Mutations in a nanobody directed at a RelE/ParE family toxin

The target was a type II toxin-antitoxin system RelE/ParE family toxin from Parabacteroides: MEKQAKVIWAPRAKRQADLAIAYCLKHFGKQAALNFIDKLEKNCIRIKNNPLIGTIEETFADRDKEYRSLIEGHHKLIYTQEGKRSIRIVLWWDCRQNPDKLRTSIR

The starting binder was a nanobody, numbered here sequentially rather than by an antibody scheme: EVQLVESGGGLVQPGGSLRLSCAASGFPLEVAYMSWVRQAPGKGLEWIGRIDHDGNTNYNPSLKSLVTISRDNSKNTLYLQMNSLRAEDTATYYCATAYKLLLDEDYAYWGQGTTVTVSS

Computed backbone of the complex, before any changes:
Amino acid sequence: MEKQAKVIWAPRAKRQADLAIAYCLKHFGKQAALNFIDKLEKNCIRIKNNPLIGTIEETFADRDKEYRSLIEGHHKLIYTQEGKRSIRIVLWWDCRQNPDKLRTSIR
Amino acid sequence: EVQLVESGGGLVQPGGSLRLSCAASGFPLEVAYMSWVRQAPGKGLEWIGRIDHDGNTNYNPSLKSLVTISRDNSKNTLYLQMNSLRAEDTATYYCATAYKLLLDEDYAYWGQGTTVTVSS
């Protein structure tokens, strides 16, 4: 049986998720924050099961790694495959920001 | 900034009891899974148990009769009650958060640990 990819969060992506969850909890309450967490986990499981599911991020097309994203609400969950069947979540991006900022968020 | 700070460790006689505390700040404790883990001198990490955001607990079967995990959300604090302590319970005790989002990662954040020594 072929192993599923392992999902790892980059420190910046973790911090972005923590901030978004805290914001959701403060402004919309516990159940809303839990629903947000469930949706984000579901997307991570989808990526784990099918790493090619996300749309290729053209903003990073000139990089050595292939970056892909899934959209959830106003955010992109940006990831790349690394090495030994490992997937790294690299950014949780608010799509309402200036797209030019996105290129500098990942080197 | 996320911080987890353990306290309540110290020297205790065999058969005694001790309650450890883990004060949390800088993350949404109410929606996190919180765990206790220990490391005896010269040994690897041993998982003690976990409490989820609804208060449901899950314990290492070998320790289940000796420990109780609880939390007080109003104080952002996690507790570990330990009873009938033995010399082999001598260890550094850590609290850690286990985020549901982190699927294959062990823990997102760790405390610095508090040391318990069980000795006559």
């Amino acid at each position: 049986m072929e192993k599923q990819a392992k999902v790892i969060w980059a420190p910046r992506a973790k911090r972005q998720a923590d901030l978004a969850i805290a914001y959701c909890l403060k402004h919309f309450g516990k159940q809303a924050a839990l629903n947000f967490i469930d949706k984000l986990e579901k997307n991570c499981i989808r990526i784990k099961n099918n790493p090619l599911i996300g749309t290729i991020e053209e903003t990073f097309a000139d990089r050595d790694k292939e970056y892909r994203s899934l959209i959830e609400g106003h955010h992109k969950l940006i990831y790349t495959q690394e090495g030994k069947r490992s997937i790294r979540i690299v950014l949780w991006w608010d799509c309402r920001q200036n797209p030019d900022k996105l290129r500098t968020s990942i080197r | 900034e996320v911080q987890l700070v353990e306290s309540g460790g110290g020297l205790v006689q065999p058969g005694g009891s001790l309650r450890l505390s883990c004060a949390a700040s800088g993350f949404p404790l109410e929606v996190a899974y919180m765990s206790w883990v220990r490391q005896a001198p010269g040994k690897g990490l041993e998982w003690i148990g976990r409490i989820d955001h609804d208060g449901n607990t899950n314990y290492n079967p070998s320790l289940k009769s000796l420990v109780t995990i609880s939390r007080d959300n109003s104080k952002n604090t996690l507790y570990l009650q330990m009873n009938s302590l033995r010399a082999e319970d001598t260890a550094t005790y850590y609290c850690a958060t286990a985020y549901k989002l982190l699927l294959d990662e062990d823990y997102a954040y760790w405390g610095q640990g508090t040391t318990v020594t069980v000795s006559s």

The site on the target combined a strand, Lys6 to Trp9, with a helical surface where nonpolar Leu25, Leu34, Ile37 and Leu40 lay among charged Lys14, Asp18, Lys30, Asp38, Glu41 and Lys48. The nanobody met it mainly through CDR3 (including positions 99 to 109), supported by CDR1 (28 and 31) and CDR2 (53). All structures and outcomes below were computed, and none was tested by experiment.

1. P28D/H53D/D104G altered all three binder loops. Pro28 had rested on target Leu25, His53 had met target Lys30 and Leu34, and Asp104 had bonded to the target's Val7 backbone and Lys48. The variant was predicted to bind more weakly than the start, which remained the parent sequence. It could not be placed reliably on the target, so no contacts explained the loss.

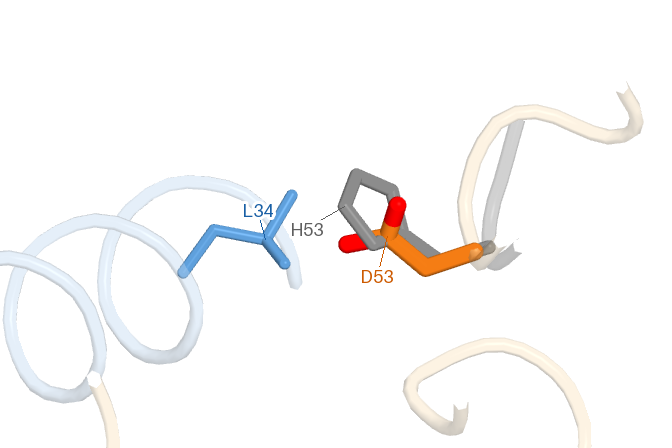
H53D near target Leu34, overlaid on the parent's pose, with the old side chain gray, the new one orange and the target blue. Only one of the repeated predictions is pictured each time, with dashes for its possible hydrogen bonds; the discussion ignores those that don't recur across predictions.

2. P28Y/Y99N/D104W again replaced Pro28 and Asp104, along with Tyr99, a hydrogen-bond partner of target Asp18. Predicted affinity decreased, and the binding geometry was uncertain. Tryptophan cannot form a salt bridge with target Lys48, one possible cost among several.

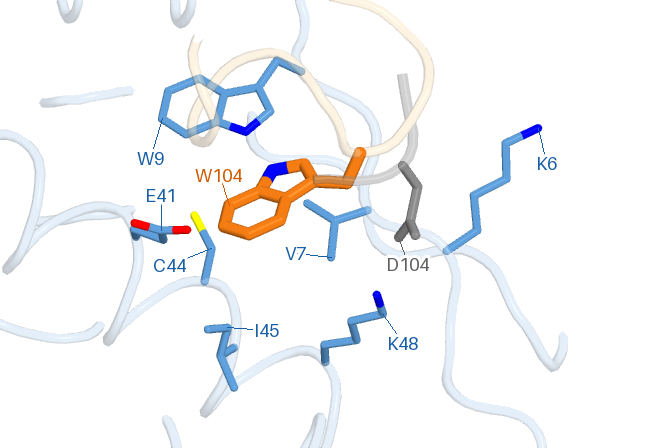
D104W with target Lys6, Val7, Trp9 and Lys48.

3. H53I/L102I/D104G changed His53 and Asp104 together with Leu102, which had lain against target Trp9. The combination was predicted to impair binding and gave no dependable complex. Loss of Asp104 was common to all the variants so far, although none isolated it.

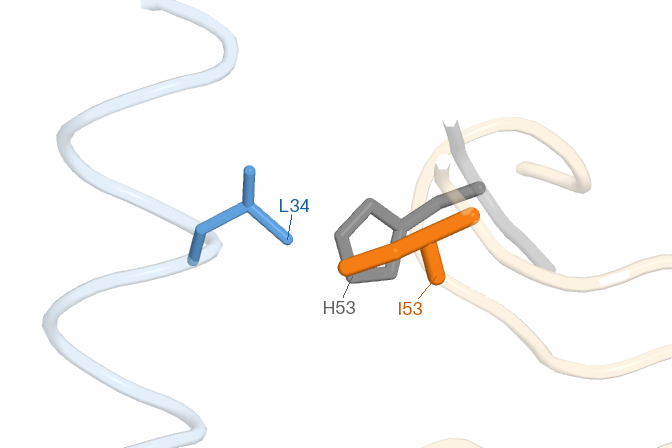
H53I beside target Leu34.

4. P28N/Y109F replaced the proline on target Leu25 and the tyrosine hydrogen-bonded to target Asp18. This variant was inferior by the score. Its placement was unresolved, but phenylalanine lacks the bonding hydroxyl, and polar asparagine may suit a leucine neighbour poorly.

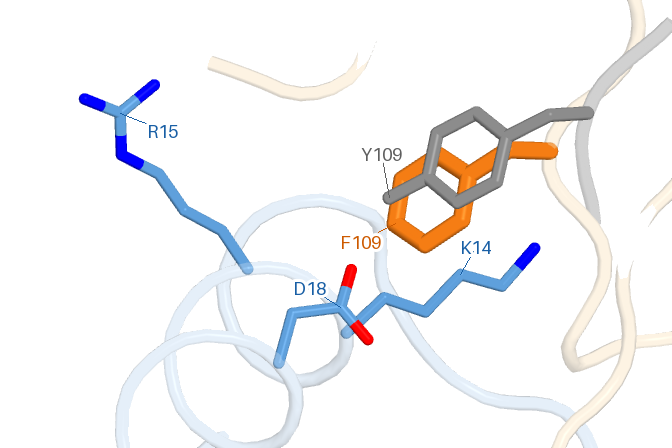
Y109F with target Lys14, Arg15 and Asp18.

5. L103Y/Y109H exchanged the same tyrosine and Leu103, which had touched target Glu41, Cys44 and Ile45. Predicted affinity was essentially unchanged, and the parent sequence was kept. Tyr103 made no lasting contact, while His109 retained the hydrogen bond to target Asp18 and leaned on target Lys14. The packing of Leu103 may have been dispensable, or offset by a new salt bridge from binder Asp54 to target Lys30.

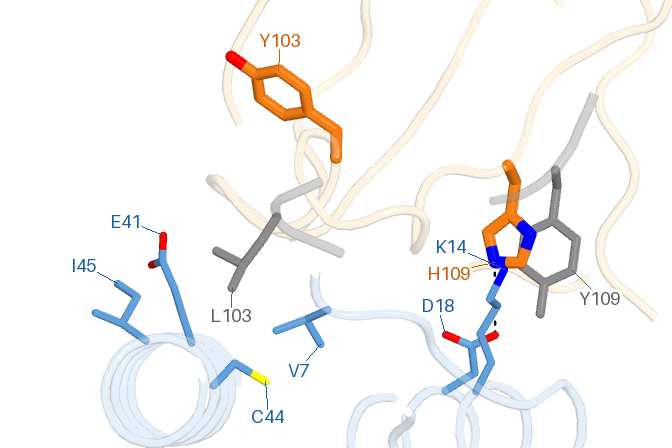
L103Y/Y109H with target Lys14, Asp18, Glu41, Cys44 and Ile45.

6. H53Y/L101V/L102Y replaced His53 at target Lys30 and Leu34, Leu101 at target Trp9, Leu40 and Glu41, and Leu102 at target Trp9. The variant was predicted to bind far more tightly and became the parent sequence. Tyr53 preserved the histidine's contacts. Val101 lost a backbone hydrogen bond but nestled among target Trp9, Ile37, Leu40 and Glu41. Tyr102 lay against target Trp9, Lys14 and Asp18, hydrogen-bonding to the Lys14 backbone and to Asp18, which lost its bond to binder Tyr99. A ring with a polar tip plausibly suited this mixed surface, though the three mutations were not separated.

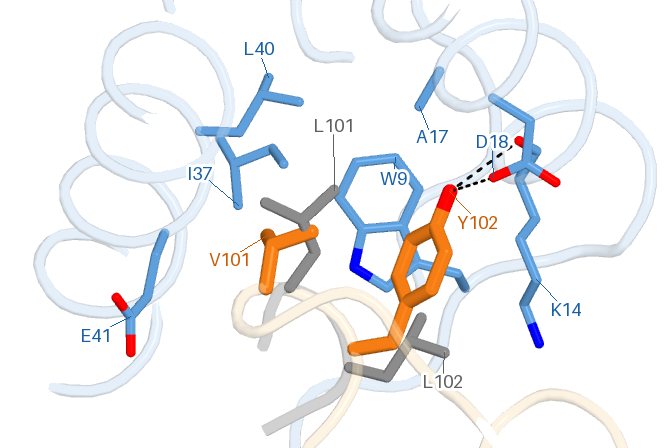
L101V/L102Y among target Trp9, Lys14, Asp18, Ile37 and Leu40.

7. K100S/V101K removed Lys100, salt-bridged to target Glu41, and put a lysine in place of the valine among target Trp9, Ile37 and Leu40. Predicted affinity decreased sharply. The nanobody shifted, leaving Ser100 hydrogen-bonded to target Glu41 and Lys101 without a stable partner. The largely nonpolar pocket probably disfavored a charge.

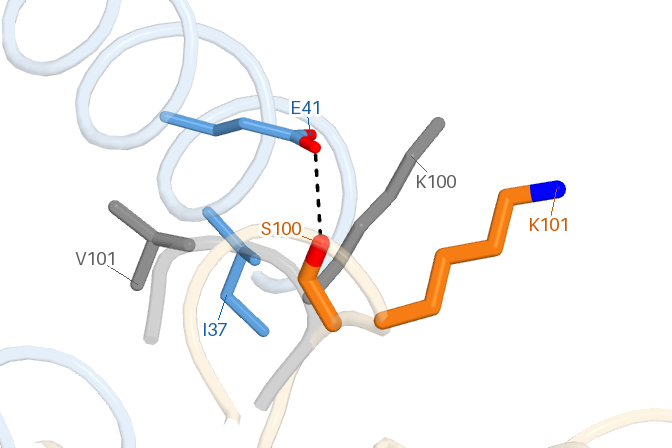
K100S/V101K with target Ile37 and Glu41, the parent overlaid on the variant's pose.

8. V101S/A108E changed that valine and Ala108, which had only grazed target Lys14. The pair was predicted to impair binding severely. Neither new residue held a contact, and in the altered pose binder Tyr102 left target Trp9. Serine was probably too small and polar for the pocket, although the glutamate may have contributed.

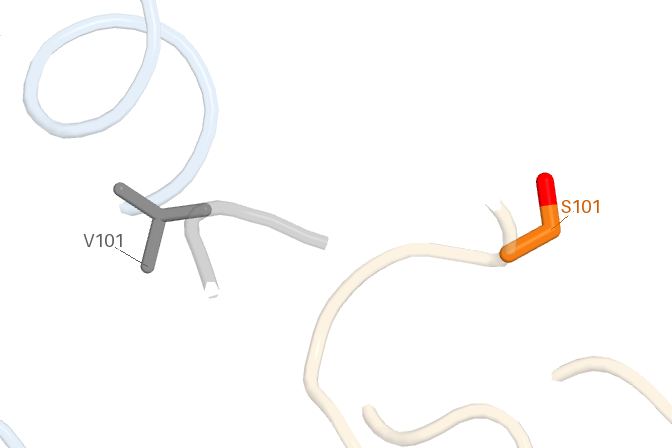
V101S, with the parent overlaid on the variant's pose.

9. E30A/Y102F shortened binder Glu30, which had rested on target Lys30, and removed the Tyr102 hydroxyl that bonded to target Lys14 and Asp18. The variant was far inferior by the score, with no trustworthy pose. This was consistent with an important hydroxyl, but E30A could also have been responsible.

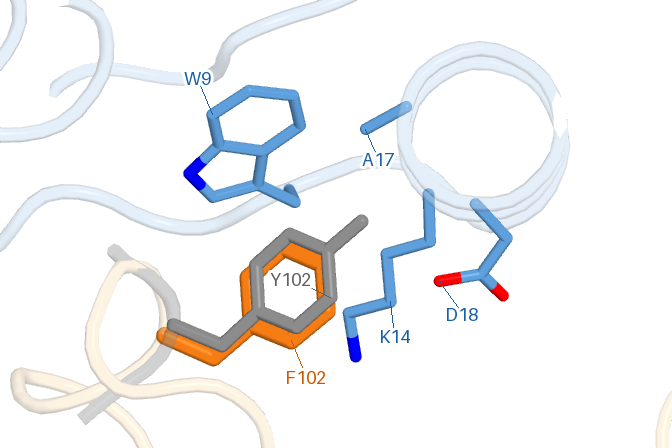
Y102F with target Trp9, Lys14, Ala17 and Asp18.

10. Y102R/Y109R substituted arginine for both tyrosines bonded to target Asp18. Much weaker binding was predicted. In a displaced pose, Arg102 merely brushed target Glu41, while Arg109 paired with target Asp18 but sat near the like charge of target Lys14. The salt bridge apparently could not make up for that repulsion and the lost Tyr102 contacts.

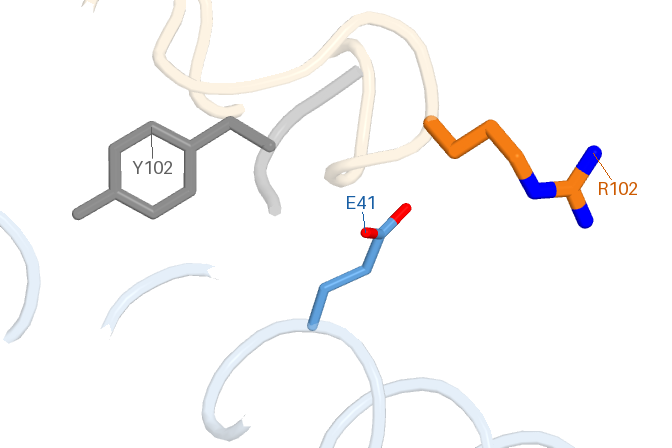
Y102R near target Glu41, the parent overlaid on the variant's pose.

11. Y53R/K100Q/D104R replaced the ring on target Leu34 and the salt-bridge partners of target Glu41 and Lys48. Predicted affinity fell steeply, and no reliable arrangement emerged. Neutralizing one charge and reversing another probably spoiled the electrostatic match.

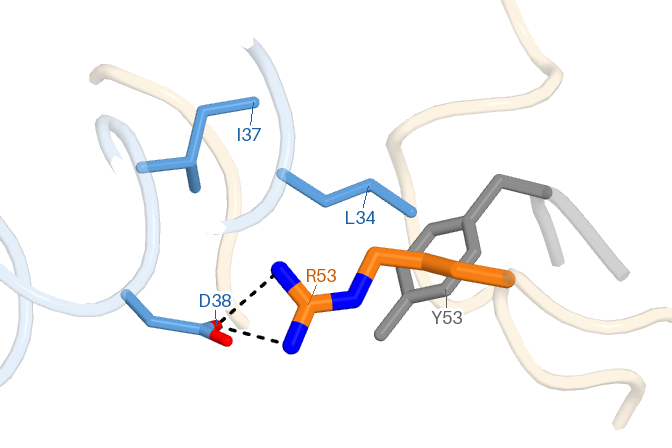
Y53R with target Leu34, Ile37 and Asp38.

12. E105W/A108E changed Ala108 and Glu105, which had touched target Ile8, bonded to the Trp9 backbone and paired with Lys14. The mutations were predicted to impair binding greatly. Without a credible pose the cause stayed uncertain, but an acid at 108 evidently did not compensate for the change at 105.

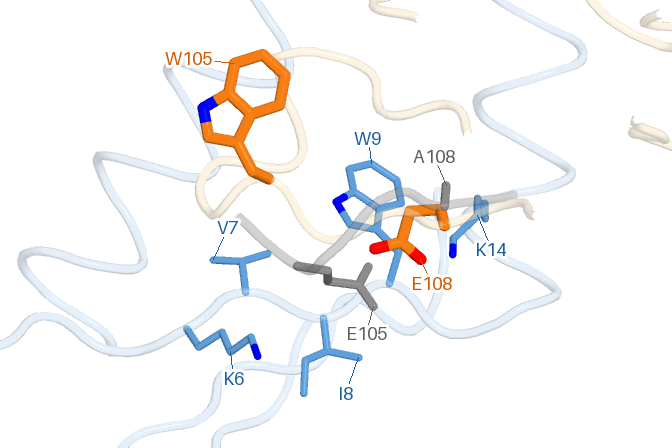
E105W/A108E overlaid on the parent's pose, with target Ile8, Trp9 and Lys14.

13. Y102L/E105D/A108D altered three binder residues that had all contacted target Lys14. By the score, the result was far inferior. The complex was poorly defined, though leucine cannot supply the tyrosine's side-chain hydrogen bonds, and aspartate may have lacked the reach of Glu105.

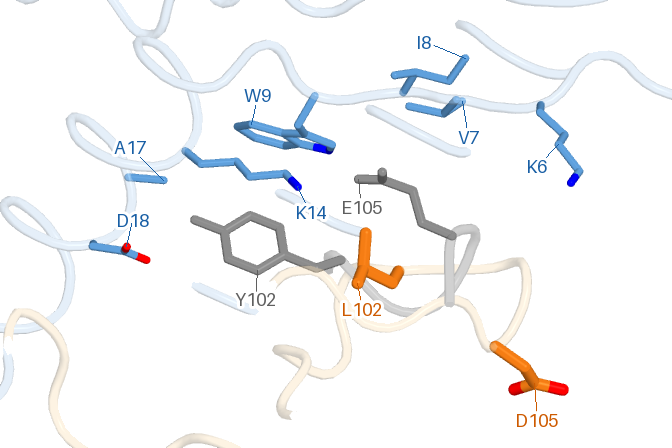
Y102L/E105D with target Ile8, Trp9, Lys14 and Asp18.

14. Y102K/D104E replaced the tyrosine at target Trp9, Lys14 and Asp18 and lengthened the acid at target Val7 and Lys48. The variant was predicted to bind much more weakly. The nanobody moved, with Lys102 against target Glu41 and Glu104 disengaged. Losing the tyrosine may have sufficed, so the effect of the longer acid remained unclear.

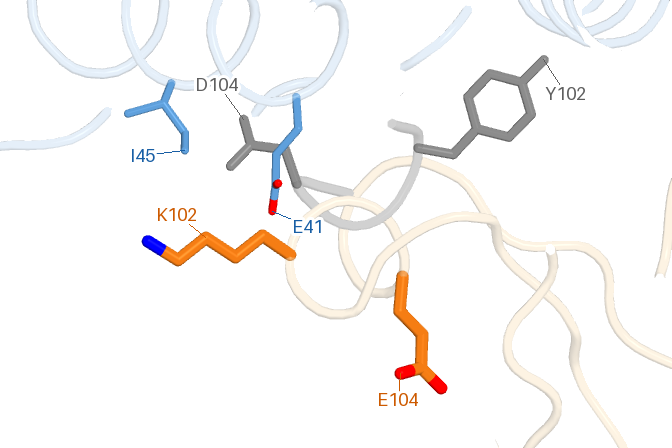
Y102K/D104E with target Glu41 and Ile45, the parent overlaid on the variant's pose.

15. V31I/N58K enlarged Val31, which had touched target Leu25, Leu34 and Ile37, and changed Asn58, a CDR2 residue with no persistent contact. Predicted affinity increased, and both mutations entered the parent sequence. Ile31 lay against target Leu25, Lys30 and Leu34, while Lys58 remained free of the target. The extra carbon may have filled this nonpolar patch better, though an indirect effect of Lys58 was not excluded.

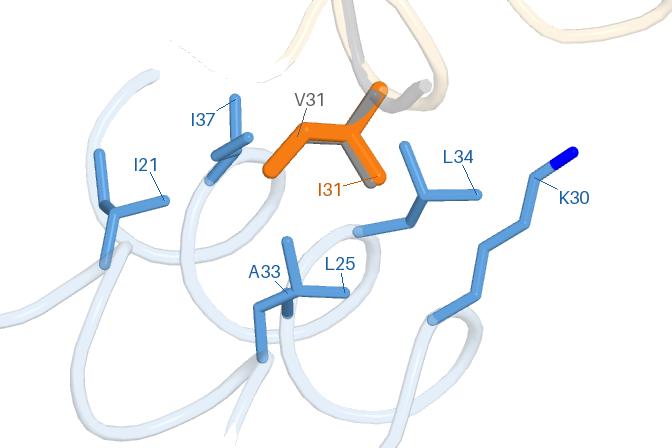
V31I among target Leu25, Lys30, Leu34 and Ile37.

16. M34S/V101I changed binder Met34, which had no regular target partner, and the valine among target Trp9, Ile37, Leu40 and Glu41. The pair was predicted to improve binding and was carried forward. Ile101 kept the valine's neighbours and restored the backbone hydrogen bond to target Trp9, while binder Lys100 regained target Ile37 and a salt bridge with Asp38. Isoleucine may have combined valine's branching with leucine's bulk. Ser34 made no stable contact but could have acted indirectly.

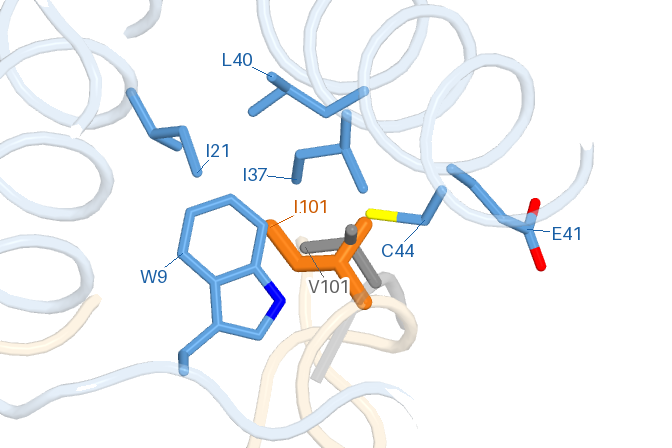
V101I among target Trp9, Ile37, Leu40 and Glu41.

17. I31D/Y53I/K100Y replaced two residues resting on target Leu34 and the lysine paired with target Asp38 and Glu41. Predicted affinity decreased greatly, and the parent sequence stood. No pose was convincing, but a charge on the nonpolar patch and the loss of the lysine's salt bridges were both plausible costs.

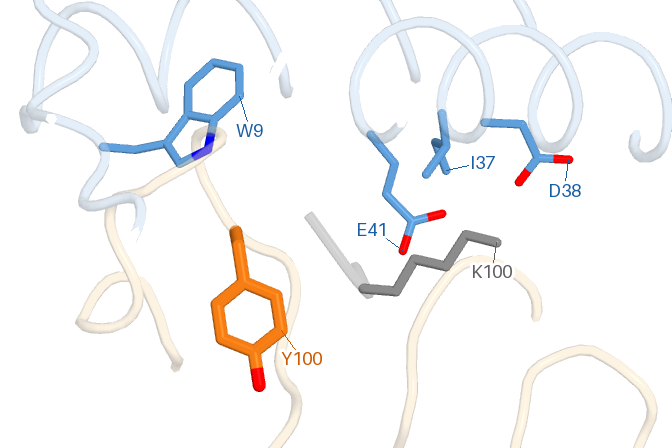
K100Y overlaid on the parent's pose, with target Trp9, Ile37, Asp38 and Glu41.

The best design was variant 16, which differed from the start by V31I/M34S/H53Y/N58K/L101I/L102Y. Its interface was modelled with confidence, and it was predicted to bind far more tightly than the start.

Its sequence was: EVQLVESGGGLVQPGGSLRLSCAASGFPLEIAYSSWVRQAPGKGLEWIGRIDYDGNTKYNPSLKSLVTISRDNSKNTLYLQMNSLRAEDTATYYCATAYKIYLDEDYAYWGQGTTVTVSS

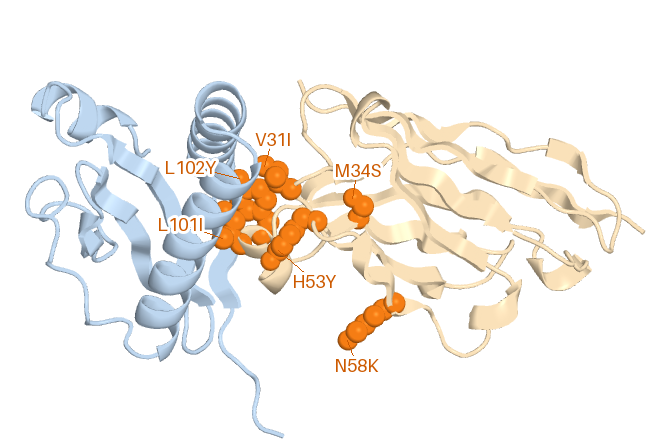
The final complex, with the target pale blue, the binder pale orange and side chains that differ from the start as orange spheres.

The predictions favored a binder centered on CDR3, with a branched nonpolar residue at 101, best of all isoleucine, among target Trp9, Ile37 and Leu40, and tyrosine at 102 to span target Trp9, Lys14 and Asp18. Around this core they favored lysine at 100 for target Asp38 and Glu41, aspartate at 104 for target Lys48 and the Val7 backbone, and a hydrogen-bond donor such as tyrosine at 109 for target Asp18. Binder Pro28, Ile31 and Tyr53 covered the patch formed by target Leu25 and Leu34. Binder Glu105 also seemed worth keeping, although it was not among the final contacts. The predictions disfavored polar or charged residues at 101, replacement of Tyr102, loss of the charges at 100 and 104, and acids at 31 or 108. Because every variant combined mutations, each of these preferences remained an inference.